# Questions and answers on an antibody Fv against a DUF4164 family protein

Target, a DUF4164 family protein from Pseudomonadota: MADGNDAQRELNEITGALDVLFTLRVEFATWLEEAQSEERKEELDNVFRHVAAMEEEFQRRREAIAKQLAGG

Starting antibody Fv, numbered sequentially along each chain: VH: QVQLVQSGAEVKKPGASVKLSCKASGFSFTNLDISWVRQAPGQGLEWMGEIDRDDGTTNYAQKFQGRVTITADTSTSTAYMELSSLRSEDTAVYYCARHLKYRKYYSSDNYQVVILSWGQGTLVTVSS VL: DIQMTQSPSSLSASVGDKVTITCHASQGISDSLAWYQQKPGKAPKPLIYAASYLLSGVPSRFSGGGSGADYTLTISSLQPEDFATYYCQQSYGNPLTFGQGTKVEIK

Computed backbone of the complex, before any changes:
Amino acid sequence: MADGNDAQRELNEITGALDVLFTLRVEFATWLEEAQSEERKEELDNVFRHVAAMEEEFQRRREAIAKQLAGG
Amino acid sequence: QVQLVQSGAEVKKPGASVKLSCKASGFSFTNLDISWVRQAPGQGLEWMGEIDRDDGTTNYAQKFQGRVTITADTSTSTAYMELSSLRSEDTAVYYCARHLKYRKYYSSDNYQVVILSWGQGTLVTVSS
Amino acid sequence: DIQMTQSPSSLSASVGDKVTITCHASQGISDSLAWYQQKPGKAPKPLIYAASYLLSGVPSRFSGGGSGADYTLTISSLQPEDFATYYCQQSYGNPLTFGQGTKVEIK
Repeated sequence: MADGNDAQRELNEITGALDVLFTLRVEFATWLEEAQSEERKEELDNVFRHVAAMEEEFQRRREAIAKQLAGG
Repeated sequence: QVQLVQSGAEVKKPGASVKLSCKASGFSFTNLDISWVRQAPGQGLEWMGEIDRDDGTTNYAQKFQGRVTITADTSTSTAYMELSSLRSEDTAVYYCARHLKYRKYYSSDNYQVVILSWGQGTLVTVSS
Repeated sequence: DIQMTQSPSSLSASVGDKVTITCHASQGISDSLAWYQQKPGKAPKPLIYAASYLLSGVPSRFSGGGSGADYTLTISSLQPEDFATYYCQQSYGNPLTFGQGTKVEIK
């Protein structure tokens, strides 16, 4: 990117977002374990999958920025 | 409710092998991995290894490398653990468990792991 | 392997007491730590992950703390249903390892 300060700031922000996304994955997985109806299970599973997909996308972005910063 | 249902108790002689099963039911998911953890009578917990159910990548504790094989059949939501060359010290309750894991920092090879739900356990007794 | 050492190995306490269990790792583990409760004849149940994050459904009297190599599980006001053995578990390094357990007995 344009300079290392901007890339480092984005890396920090993505790391924070990934922490939150993992917490959400754990929460929805826990609620899915407790669900009593098929409708409830489907709702929670859908959200869990979306959170997981966002997490994967942010992991790819983190990897790209981290490689840029490490030069390596 | 999500459940991990394990196969029944086994009695084996030293030198034999055992293959245990662990069937997940009550949910549909793609990003949960299966761990195997054992507990000898009156003792603590010992992690044996894990499998990523999506791509089949395995990770074993070095202590069991060469003796343990963990597999999964995603079409039946069933994981398996086979332990060979059994010894009396392998007598234990064997748990399957599903976990979530997350690599918090890109520059490290460590993970946050939480083991969420555990099967009921399978007693394997190894005796002459 | 990363060694996890819990202290004490066992304790007895009265209902209402504050209980603190410690977990020492043989190296820093960067908060890659979970706590589990196991009652006799049952599989373990998760309480805390990432050192301090309480799982949904776990009573708020449970809390986790610490950093680096030294971590704690605290029960702020012990209840009769808290009779169990507690385990810490690190995931910083392979293999995942557990502490030897702390048995909590209610007087």

Every structure and every binding effect described here is computed, and none has been measured.

## The VL face and the CDR-H3 loop

Problem: I'm planning to introduce VH Ser28→Tyr, VL Tyr49→Leu and VL Leu55→Met. In the starting design, framework Tyr49 packs against the target's Phe22 and Val26, and Leu55 in CDR-L2 also rests on Val26. Ser28, in CDR-H1, has no lasting contact. What happens to binding?

Solution: Binding is predicted to decrease by a wide margin, so the starting design remains the working design. The model finds no reliable placement for this candidate, leaving no new contacts to read. One plausible factor is the loss of an aromatic ring beside Phe22, though the three mutations aren't separated.

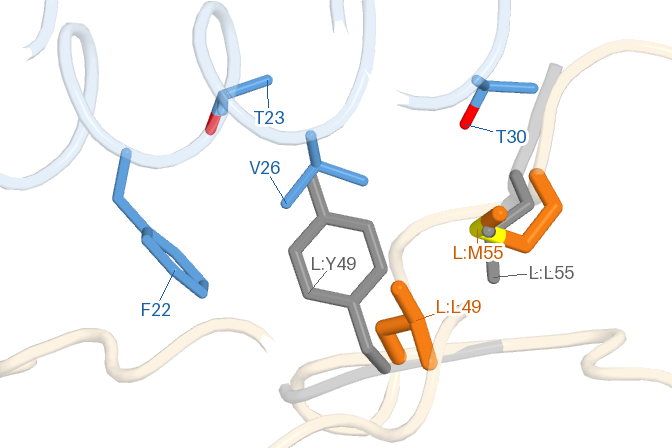
VL Tyr49→Leu and Leu55→Met near the target's Phe22, Thr23, Val26 and Thr30, laid onto the earlier pose, with old side chains gray, new ones orange and target residues blue. In every panel, a dashed line is a polar contact in that particular model; the description keeps to bonds found in a majority of the models.

Problem: Statement: VH Gln112→Val, VL Tyr49→Trp and VL Ser56→Tyr would together impair recognition of the target. True? Gln112, in CDR-H3, only grazes Phe22. Tyr49 packs on Phe22 and Val26, while Ser56 in CDR-L2 hydrogen-bonds to the target's Trp31.

Solution: Not true; predicted recognition holds steady, and the working design is kept. Trp49 covers Phe22, Thr23 and Val26. Tyr56 gives up the hydrogen bond but packs on Trp31 and Glu34, and Val112 still only grazes Phe22. Elsewhere, VH Asp54 comes near Glu56, a like charge. Trp probably serves at position 49 because it is also a large aromatic.

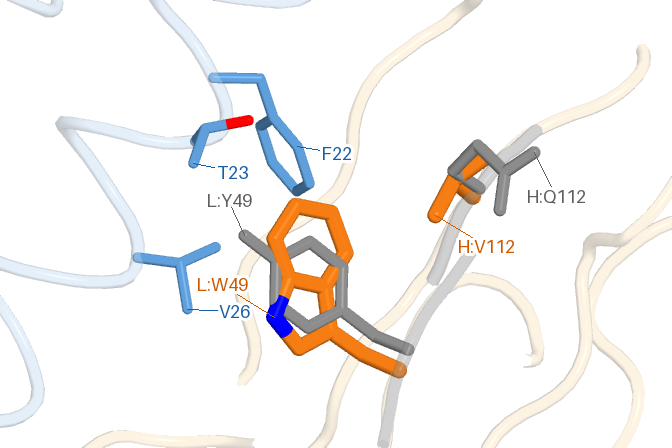
VL Tyr49→Trp and VH Gln112→Val beside the target's Phe22, Thr23 and Val26.

Problem: Predict the direction in which VH Tyr105→Pro, Tyr106→His and Leu116→Arg shift affinity for the target. All three lie in CDR-H3. Tyr105 lightly touches Arg62, Tyr106 packs on Arg62, Glu63 and Ala66, and Leu116 makes slight contact with Val26, Ala29, Thr30 and Glu33.

Solution: Downward; the predicted drop is large, and the working design stands. No trustworthy pose emerges, so the new contacts are unknown. Arg116 would bring a charge to a partly nonpolar patch around Val26 and Ala29, which may contribute, but the mutations came together and the blame can't be divided.

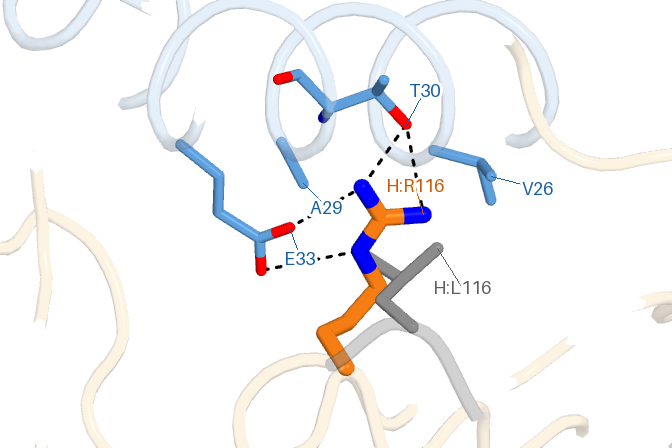
VH Leu116→Arg near the target's Val26, Ala29, Thr30 and Glu33.

Problem: What happens to binding if I introduce VH Leu100→Thr, VH Tyr105→Ser and VL Tyr53→Phe? Leu100, in CDR-H3, packs among the target's Phe22, Arg25, Val26 and Phe48. Tyr105 brushes Arg62, and Tyr53 in CDR-L2 packs on Thr23.

Solution: Binding is expected to decrease greatly, and the working design doesn't change. Again the model can't settle on a pose. Thr is smaller and more polar than Leu, so it probably fills the greasy space between Phe22, Val26 and Phe48 less well. That remains an inference, since two other positions changed too.

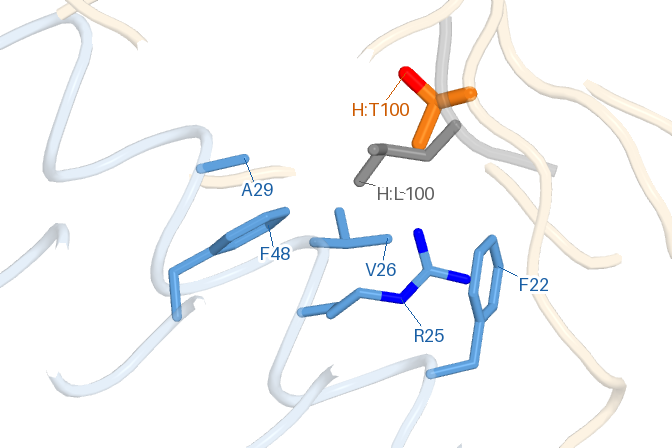
VH Leu100→Thr among the target's Phe22, Arg25, Val26, Ala29 and Phe48, laid onto the earlier pose.

## CDR-H1 alongside CDR-H3

Problem: Statement: VH Gly26→Tyr, VH Tyr102→Phe and VL Ser56→Ala would impair recognition of the target. True? Gly26, in CDR-H1, barely reaches Lys41. Tyr102, in CDR-H3, packs on Leu18, Asp19 and Phe22, and its side chain hydrogen-bonds to both the backbone and the side chain of Asp19. Ser56 hydrogen-bonds to Trp31.

Solution: True; recognition is predicted to be badly impaired, and this candidate is set aside. With no dependable pose, the contacts can't explain the loss. Two mutations remove hydroxyl groups and one adds a bulky ring, but nothing here shows which matters.

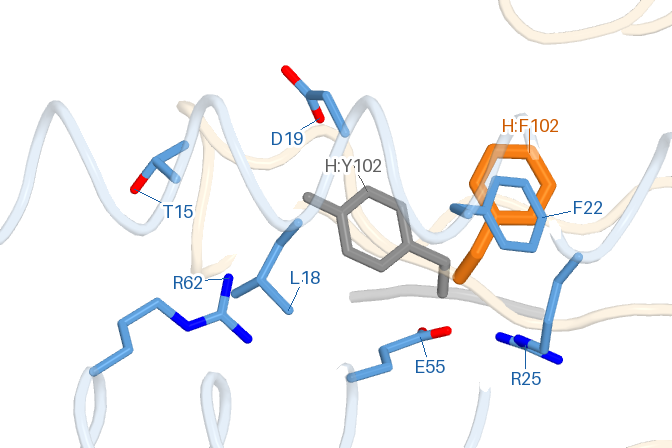
VH Tyr102→Phe near the target's Thr15, Leu18, Asp19, Phe22, Arg25, Glu55 and Arg62, laid onto the earlier pose.

Problem: Predict the direction in which VH Asn31→Tyr, Leu100→Ser and Ser117→Asp shift affinity for the target. Asn31, in CDR-H1, packs on Phe48. In CDR-H3, Leu100 sits against Phe22, Arg25, Val26 and Phe48, and Ser117 hydrogen-bonds to Glu33.

Solution: Downward; affinity is predicted to fall steeply, so the working design carries on unchanged. The model offers no firm pose. Ser at position 100, like the Thr tried earlier, is small and polar where the neighbors are largely nonpolar. That is a likely contributor, not an isolated cause.

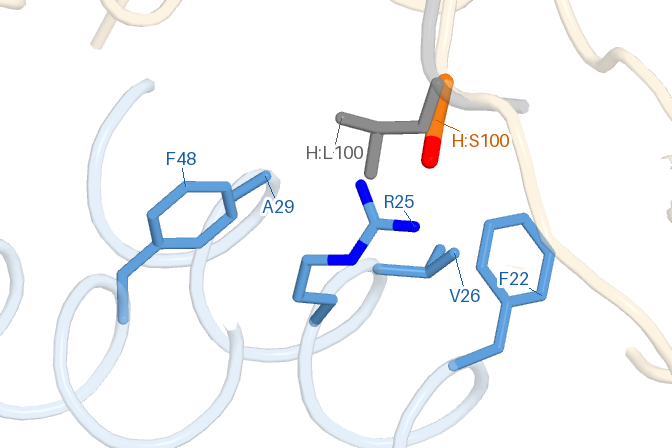
VH Leu100→Ser among the target's Phe22, Arg25, Val26, Ala29 and Phe48, laid onto the earlier pose.

Problem: I'm planning to introduce VH Gly26→Glu, Phe29→His and Val114→Trp. Gly26 only grazes Lys41, Phe29 in CDR-H1 has no stable partner on the target, and Val114 in CDR-H3 packs on Val26. What happens to binding?

Solution: Binding is predicted to decrease sharply, and the working design is retained. No pose is secure enough to interpret. Trp is far larger than Val and may not fit the space beside Val26, but the other two mutations could be responsible instead.

Problem: Statement: VH Asn31→Leu, Ser107→Tyr and Leu116→Ile would impair recognition of the target. True? Asn31 packs on Phe48. Ser107, in CDR-H3, makes no consistent contact, and Leu116 only skims Val26, Ala29, Thr30 and Glu33.

Solution: Not true; recognition is predicted to improve, and this candidate becomes the working design. Leu31 packs on Phe48 and Arg49, Ile116 settles on Ala29, and Tyr107 still lacks a steady partner. VH Ser28 also gains a hydrogen bond to Asp45. A nonpolar side chain probably suits Phe48 better than Asn does, though the credit is shared.

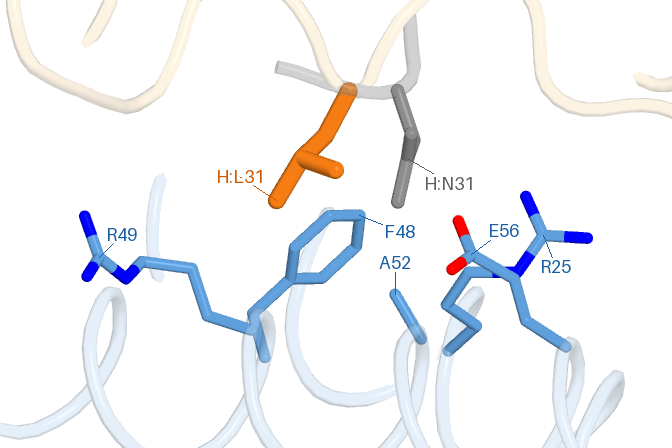
VH Asn31→Leu near the target's Arg25, Phe48, Arg49, Ala52 and Glu56.

Problem: Predict the direction in which VH Ser28→Thr, Leu32→Tyr and Gln112→Ile shift affinity for the target. In CDR-H1, Ser28 now hydrogen-bonds to Asp45, and the binder's Leu32 lightly touches Phe48. Gln112, in CDR-H3, grazes Phe22.

Solution: Upward; affinity is predicted to rise, and these mutations join the working design. Thr28 keeps the bond to Asp45, Tyr32 packs on Ala29 and Phe48, and Ile112 packs on Phe22. VH Arg98 forms a salt bridge with Glu33 and a side-chain hydrogen bond to the backbone of Ala29. Against that, VH Phe27 loses its packing on Asp45, and VH Arg53 comes near Arg25, a like charge. The added nonpolar and aromatic contact likely helps, with no single mutation isolated.

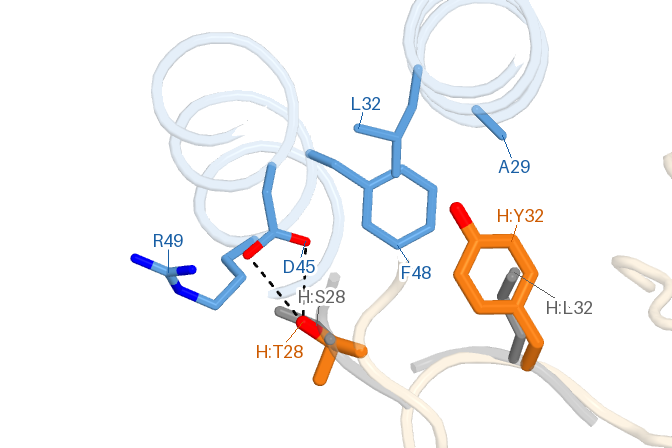
VH Ser28→Thr and Leu32→Tyr near the target's Ala29, Leu32, Asp45, Phe48 and Arg49.

## The far end of CDR-H3 and its neighbors

Problem: What happens to binding if VH Tyr106→Thr, VL Tyr49→Trp and VL Tyr53→Ser are introduced? Tyr106 now packs on Leu11, Arg62 and Ala66. Tyr49 packs on Phe22 and Val26, while Tyr53 barely meets Thr23.

Solution: Binding is predicted to stay put, so the working design is left alone. Thr106 keeps Arg62 and Ala66 but loses Leu11. Trp49 covers Phe22, Thr23 and Val26, Ser53 touches nothing steadily, and VL Leu55 comes away from Val26. The retained aromatic at position 49 may help offset the small losses.

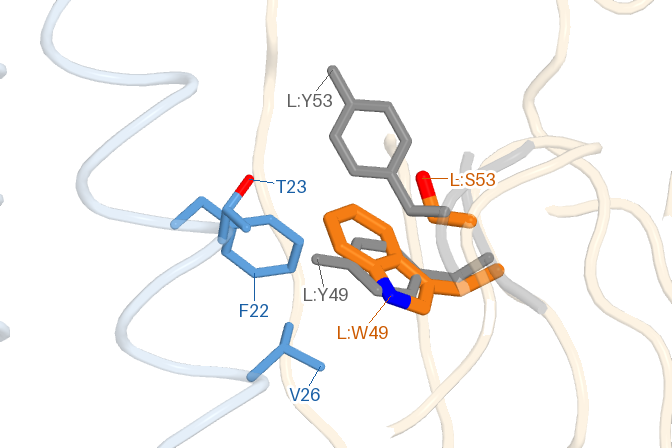
VL Tyr49→Trp and Tyr53→Ser near the target's Phe22, Thr23 and Val26.

Problem: Statement: VH Tyr32→His, Lys101→Arg and Tyr106→Leu would impair recognition of the target. True? Tyr32 packs on Ala29 and Phe48, the backbone of Lys101 hydrogen-bonds to Arg25, and Tyr106 packs on Leu11, Arg62 and Ala66.

Solution: True; the predicted impairment is large, and the working design persists. The model reaches no convincing pose, so the contacts don't say why. Any of the three mutations, or their combination, could be behind it.

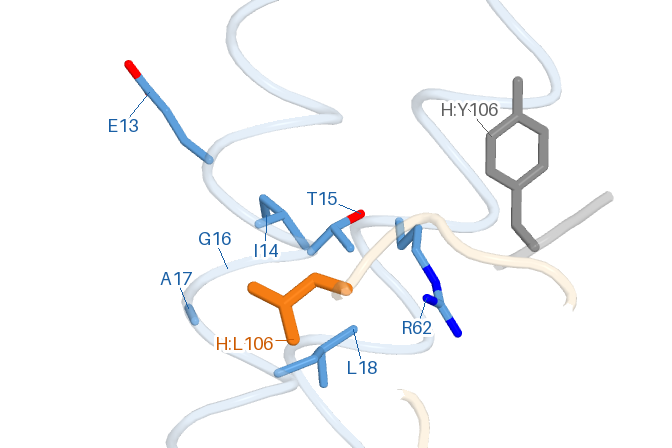
VH Tyr106→Leu near the target's stretch from Glu13 to Leu18 and Arg62, laid onto the earlier pose.

Problem: Predict the direction in which VH Phe27→Leu, Tyr32→Leu and Ser117→Asn shift affinity for the target. Phe27, in CDR-H1, slightly touches the target's Leu32. Tyr32 packs on Ala29 and Phe48, and Ser117 only skims Glu33.

Solution: Downward; affinity is predicted to drop, though less drastically than in the worst candidates, and the working design stays. Leu27 packs on the target's Leu32 and Asp45, and Asn117 both packs on and hydrogen-bonds to Glu33. The binder's Leu32, however, has no steady contact. VH Gln1 gains packing on Glu33 as Val2 loses it, Arg98 drops its bond to the Ala29 backbone, and Arg53 moves clear of Arg25. Losing the aromatic ring at position 32 is a reasonable suspect.

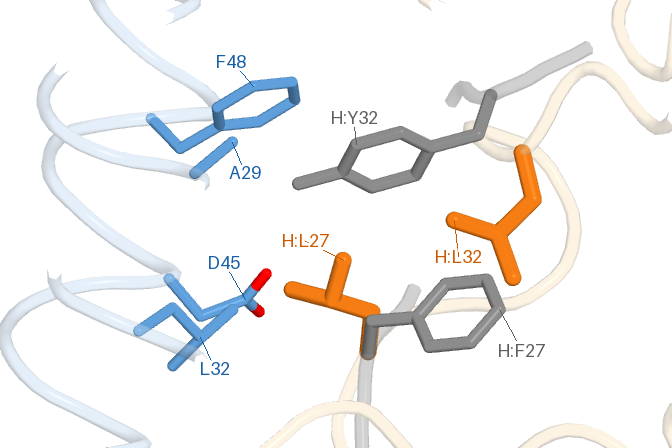
VH Phe27→Leu and Tyr32→Leu near the target's Ala29, Leu32, Asp45 and Phe48.

Problem: I'm planning to introduce VH Lys101→Ile, Tyr102→Phe and Arg103→Lys, all in CDR-H3. Lys101 and Arg103 use their backbones to hydrogen-bond to Arg25 and Arg62. Tyr102 packs on Leu18, Asp19 and Phe22 and makes two hydrogen bonds to Asp19. What happens to binding?

Solution: Binding is predicted to hold level, and the working design isn't replaced. Both backbone hydrogen bonds survive. Phe102 keeps all its packing but loses both bonds to Asp19. VH Tyr105 gains packing on Thr15 and Tyr106 on Glu63, while Arg53 leaves the vicinity of Arg25. The retained aromatic packing probably limits the cost of losing the hydroxyl.

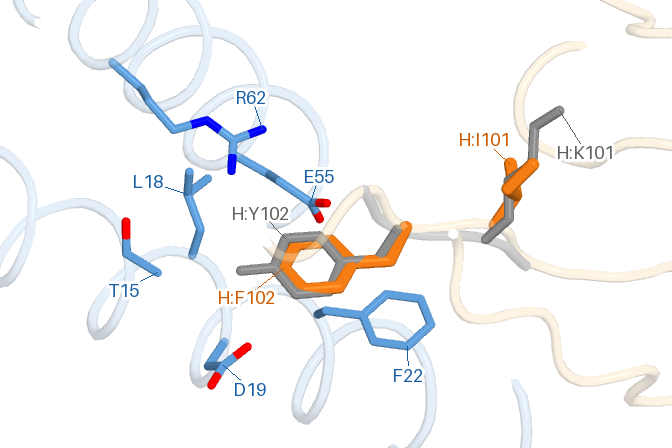
VH Tyr102→Phe and Lys101→Ile near the target's Thr15, Leu18, Asp19, Phe22, Glu55 and Arg62.

## The CDR-H1 edge and CDR-L2

Problem: Statement: VH Gly26→Asp, VH Phe27→Tyr and VL Tyr53→Arg would impair recognition of the target. True? Gly26 makes faint contact with Leu32 and Lys41, Phe27 brushes Leu32, and Tyr53 barely meets Thr23.

Solution: Not true; recognition is predicted to improve, and the working design now carries all three mutations. Asp26 packs on Lys41 and forms a salt bridge with it, despite lying near the like-charged Glu38. VL Arg53 forms a salt bridge with Asp19 and a hydrogen bond to Thr23, while Tyr27 only brushes Leu32 and Asp45. VH Arg98 loses its bond to the Ala29 backbone, and Tyr102 loses one of its bonds to Asp19. The new pairs of opposite charge likely help, but their shares are unknown.

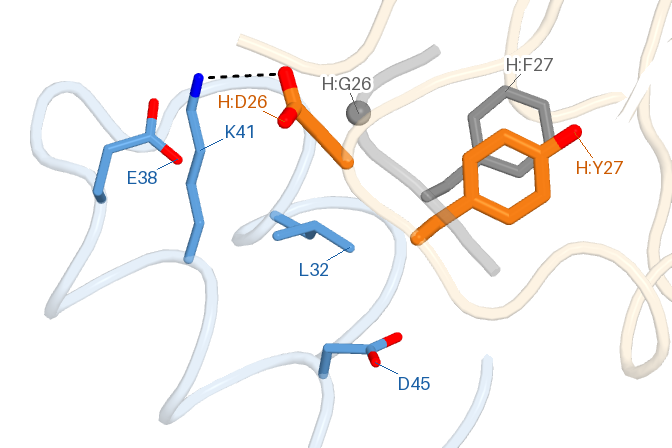
VH Gly26→Asp and Phe27→Tyr near the target's Leu32, Glu38, Lys41 and Asp45.

Problem: Predict the direction in which VH Leu31→Val, VH Lys104→Pro and VL Gly93→Arg shift affinity for the target. Leu31 packs on Phe48, Arg49 and Ala52. The backbone of Lys104, in CDR-H3, hydrogen-bonds to Arg62, and Gly93 in CDR-L3 has no steady contact.

Solution: Neither direction; affinity is predicted to be about unchanged, and the working design is kept. Val31 holds only Phe48, Pro104 loses the hydrogen bond and grazes Thr15 and Arg62, and Arg93 finds no lasting partner. VH Tyr102 regains a hydrogen bond to Asp19, but Val2 loses Leu32 and Glu33, and Asp26 no longer packs on Lys41. Val is still nonpolar, which may be enough beside Phe48.

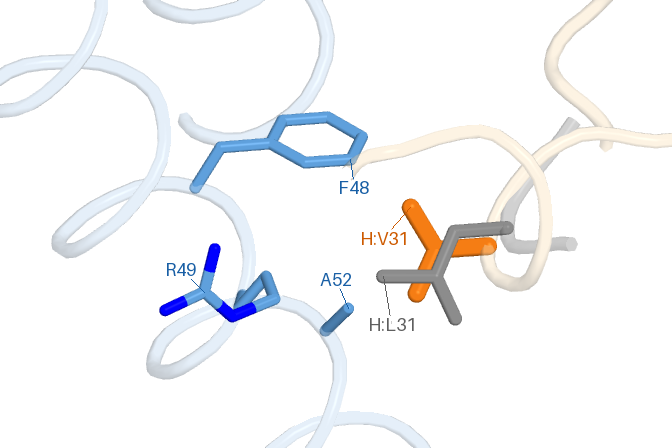
VH Leu31→Val near the target's Phe48, Arg49 and Ala52.

Problem: What happens to binding with VH Tyr102→Lys, VH Tyr106→Arg and VL Tyr49→Leu? Tyr102 packs on Leu18, Asp19 and Phe22 and hydrogen-bonds to the Asp19 backbone. Tyr106 packs on Ala66, and Tyr49 on Phe22 and Val26.

Solution: Binding is predicted to decrease heavily, leaving the working design in place. Lys102 gains a salt bridge with Asp19 but gives up Leu18, and Arg106 pairs with Glu63 while still packing on Ala66. Leu49 keeps only Val26. VL Ser56 gains a hydrogen bond to Glu27, but VH Arg103 and Lys104 lose their backbone bonds to Arg62, and Arg103 moves away from that like charge. The new charge pairs apparently don't make up for the lost aromatic packing.

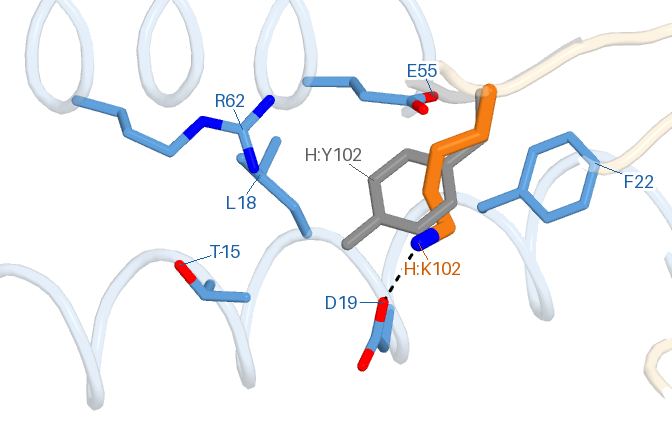
VH Tyr102→Lys near the target's Thr15, Leu18, Asp19, Phe22, Glu55 and Arg62.

Problem: Statement: VH Tyr27→Lys, VH Thr28→Asn and VL Tyr49→Trp would impair recognition of the target. True? Tyr27 slightly touches Leu32 and Asp45. Thr28 hydrogen-bonds to Asp45 through both backbone and side chain and packs on Arg49. Tyr49 packs on Phe22 and Val26.

Solution: Not true; predicted recognition is essentially steady, and the working design goes forward as it was. Lys27 only grazes Arg49, and Asn28 keeps just its side-chain bond to Asp45. Trp49 spans Phe22, Thr23 and Val26, and VH Ser117 packs on Glu33. Asp26 loses its contacts with Lys41 and moves away from Glu38. The contacts alone don't show why these changes balance.

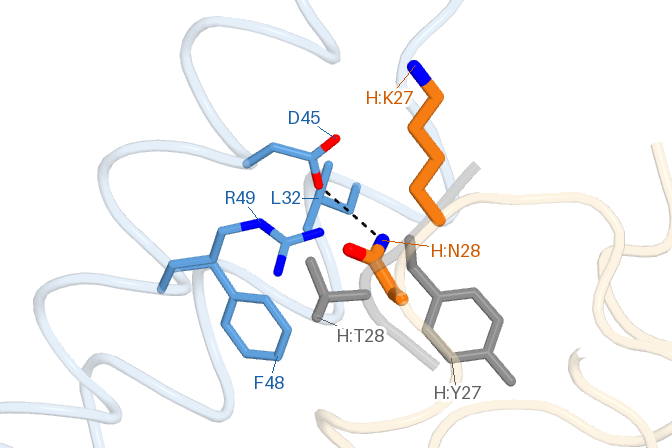
VH Thr28→Asn and Tyr27→Lys near the target's Leu32, Asp45, Phe48 and Arg49.

Problem: Predict the direction in which VH Asp26→Lys, VH Tyr32→Met and VL Tyr49→Glu shift affinity for the target. Asp26 packs on and pairs with Lys41, close to Glu38. Tyr32 packs on Ala29 and Phe48, and Tyr49 on Phe22 and Val26.

Solution: Downward; a large drop in affinity is predicted, and the working design remains. The model has no confident placement to show. Glu49 would set a charge against nonpolar Phe22 and Val26, a likely problem, though Lys26 and Met32 may also contribute.

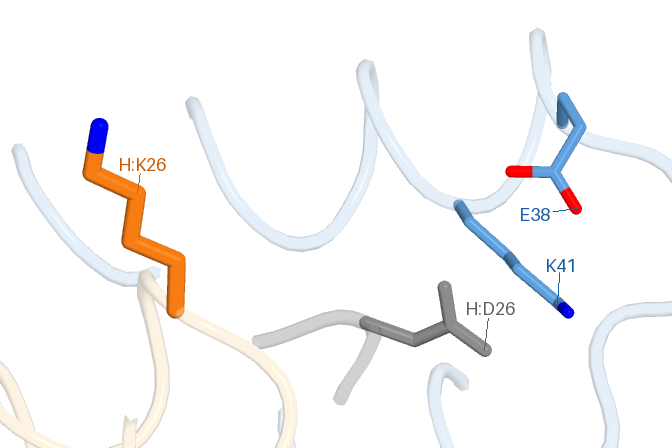
VH Asp26→Lys near the target's Glu38 and Lys41, laid onto the earlier pose.

The overall best is therefore the working design that gained VH Asp26, VH Tyr27 and VL Arg53, on top of the earlier changes at VH 28, 31, 32, 107, 112 and 116. It is predicted to bind far better than the starting design, with moderate confidence in its interface.

Final design: VH: QVQLVQSGAEVKKPGASVKLSCKASDYTFTLYDISWVRQAPGQGLEWMGEIDRDDGTTNYAQKFQGRVTITADTSTSTAYMELSSLRSEDTAVYYCARHLKYRKYYYSDNYIVVIISWGQGTLVTVSS VL: DIQMTQSPSSLSASVGDKVTITCHASQGISDSLAWYQQKPGKAPKPLIYAASRLLSGVPSRFSGGGSGADYTLTISSLQPEDFATYYCQQSYGNPLTFGQGTKVEIK

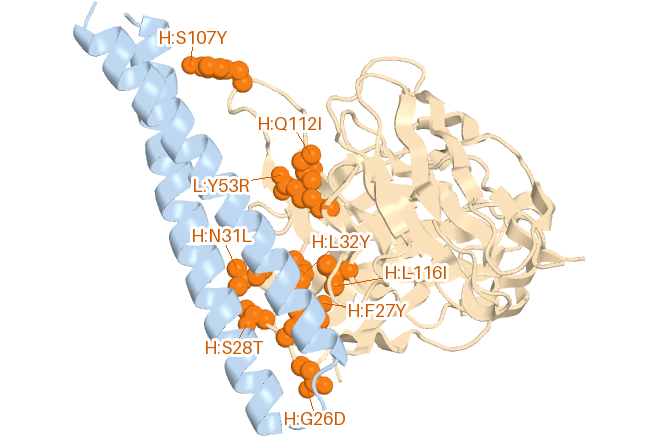
The whole final complex, with the target pale blue, the binder pale orange, and the side chains that differ from the start shown as orange spheres.

## What this target wants from a binder

The predictions favor a nonpolar and aromatic core around the target's Phe22, Val26 and Phe48. VH 100 calls for a greasy side chain such as Leu; both small polar replacements came with large predicted losses. VL 49 favors a large aromatic. Trp appears in three candidates that hold level, while Leu and Glu appear only in ones that fall far, always with other mutations. VH 102 also favors an aromatic that can pack near Asp19 and Phe22. Phe kept pace in one candidate but was part of a large loss in another, so the value of the hydroxyl is unsettled.

In CDR-H1, position 31 suits Leu, with Val apparently tolerated, and position 32 favors Tyr against Ala29 and Phe48. Leu, His and Met at 32 all came with predicted losses, but never alone. Position 28 works with a small polar residue that can bond to Asp45. In CDR-H3, Ile at 112 and 116 belongs to improved designs, though neither is isolated.

At the rim, charge should match its partner: VH Asp26 faces Lys41, VH Arg98 faces Glu33, and VL Arg53 faces Asp19. These pairs are better treated as additions to the core than as substitutes for it. VH 101 and 103 contact the target through their backbones, and a combined change of both side chains was tolerated.

The things to avoid are polar or charged side chains in the nonpolar core, and the loss of several aromatics at once. Because every candidate combined mutations, these remain computed tendencies, and testing the changes singly would sharpen them.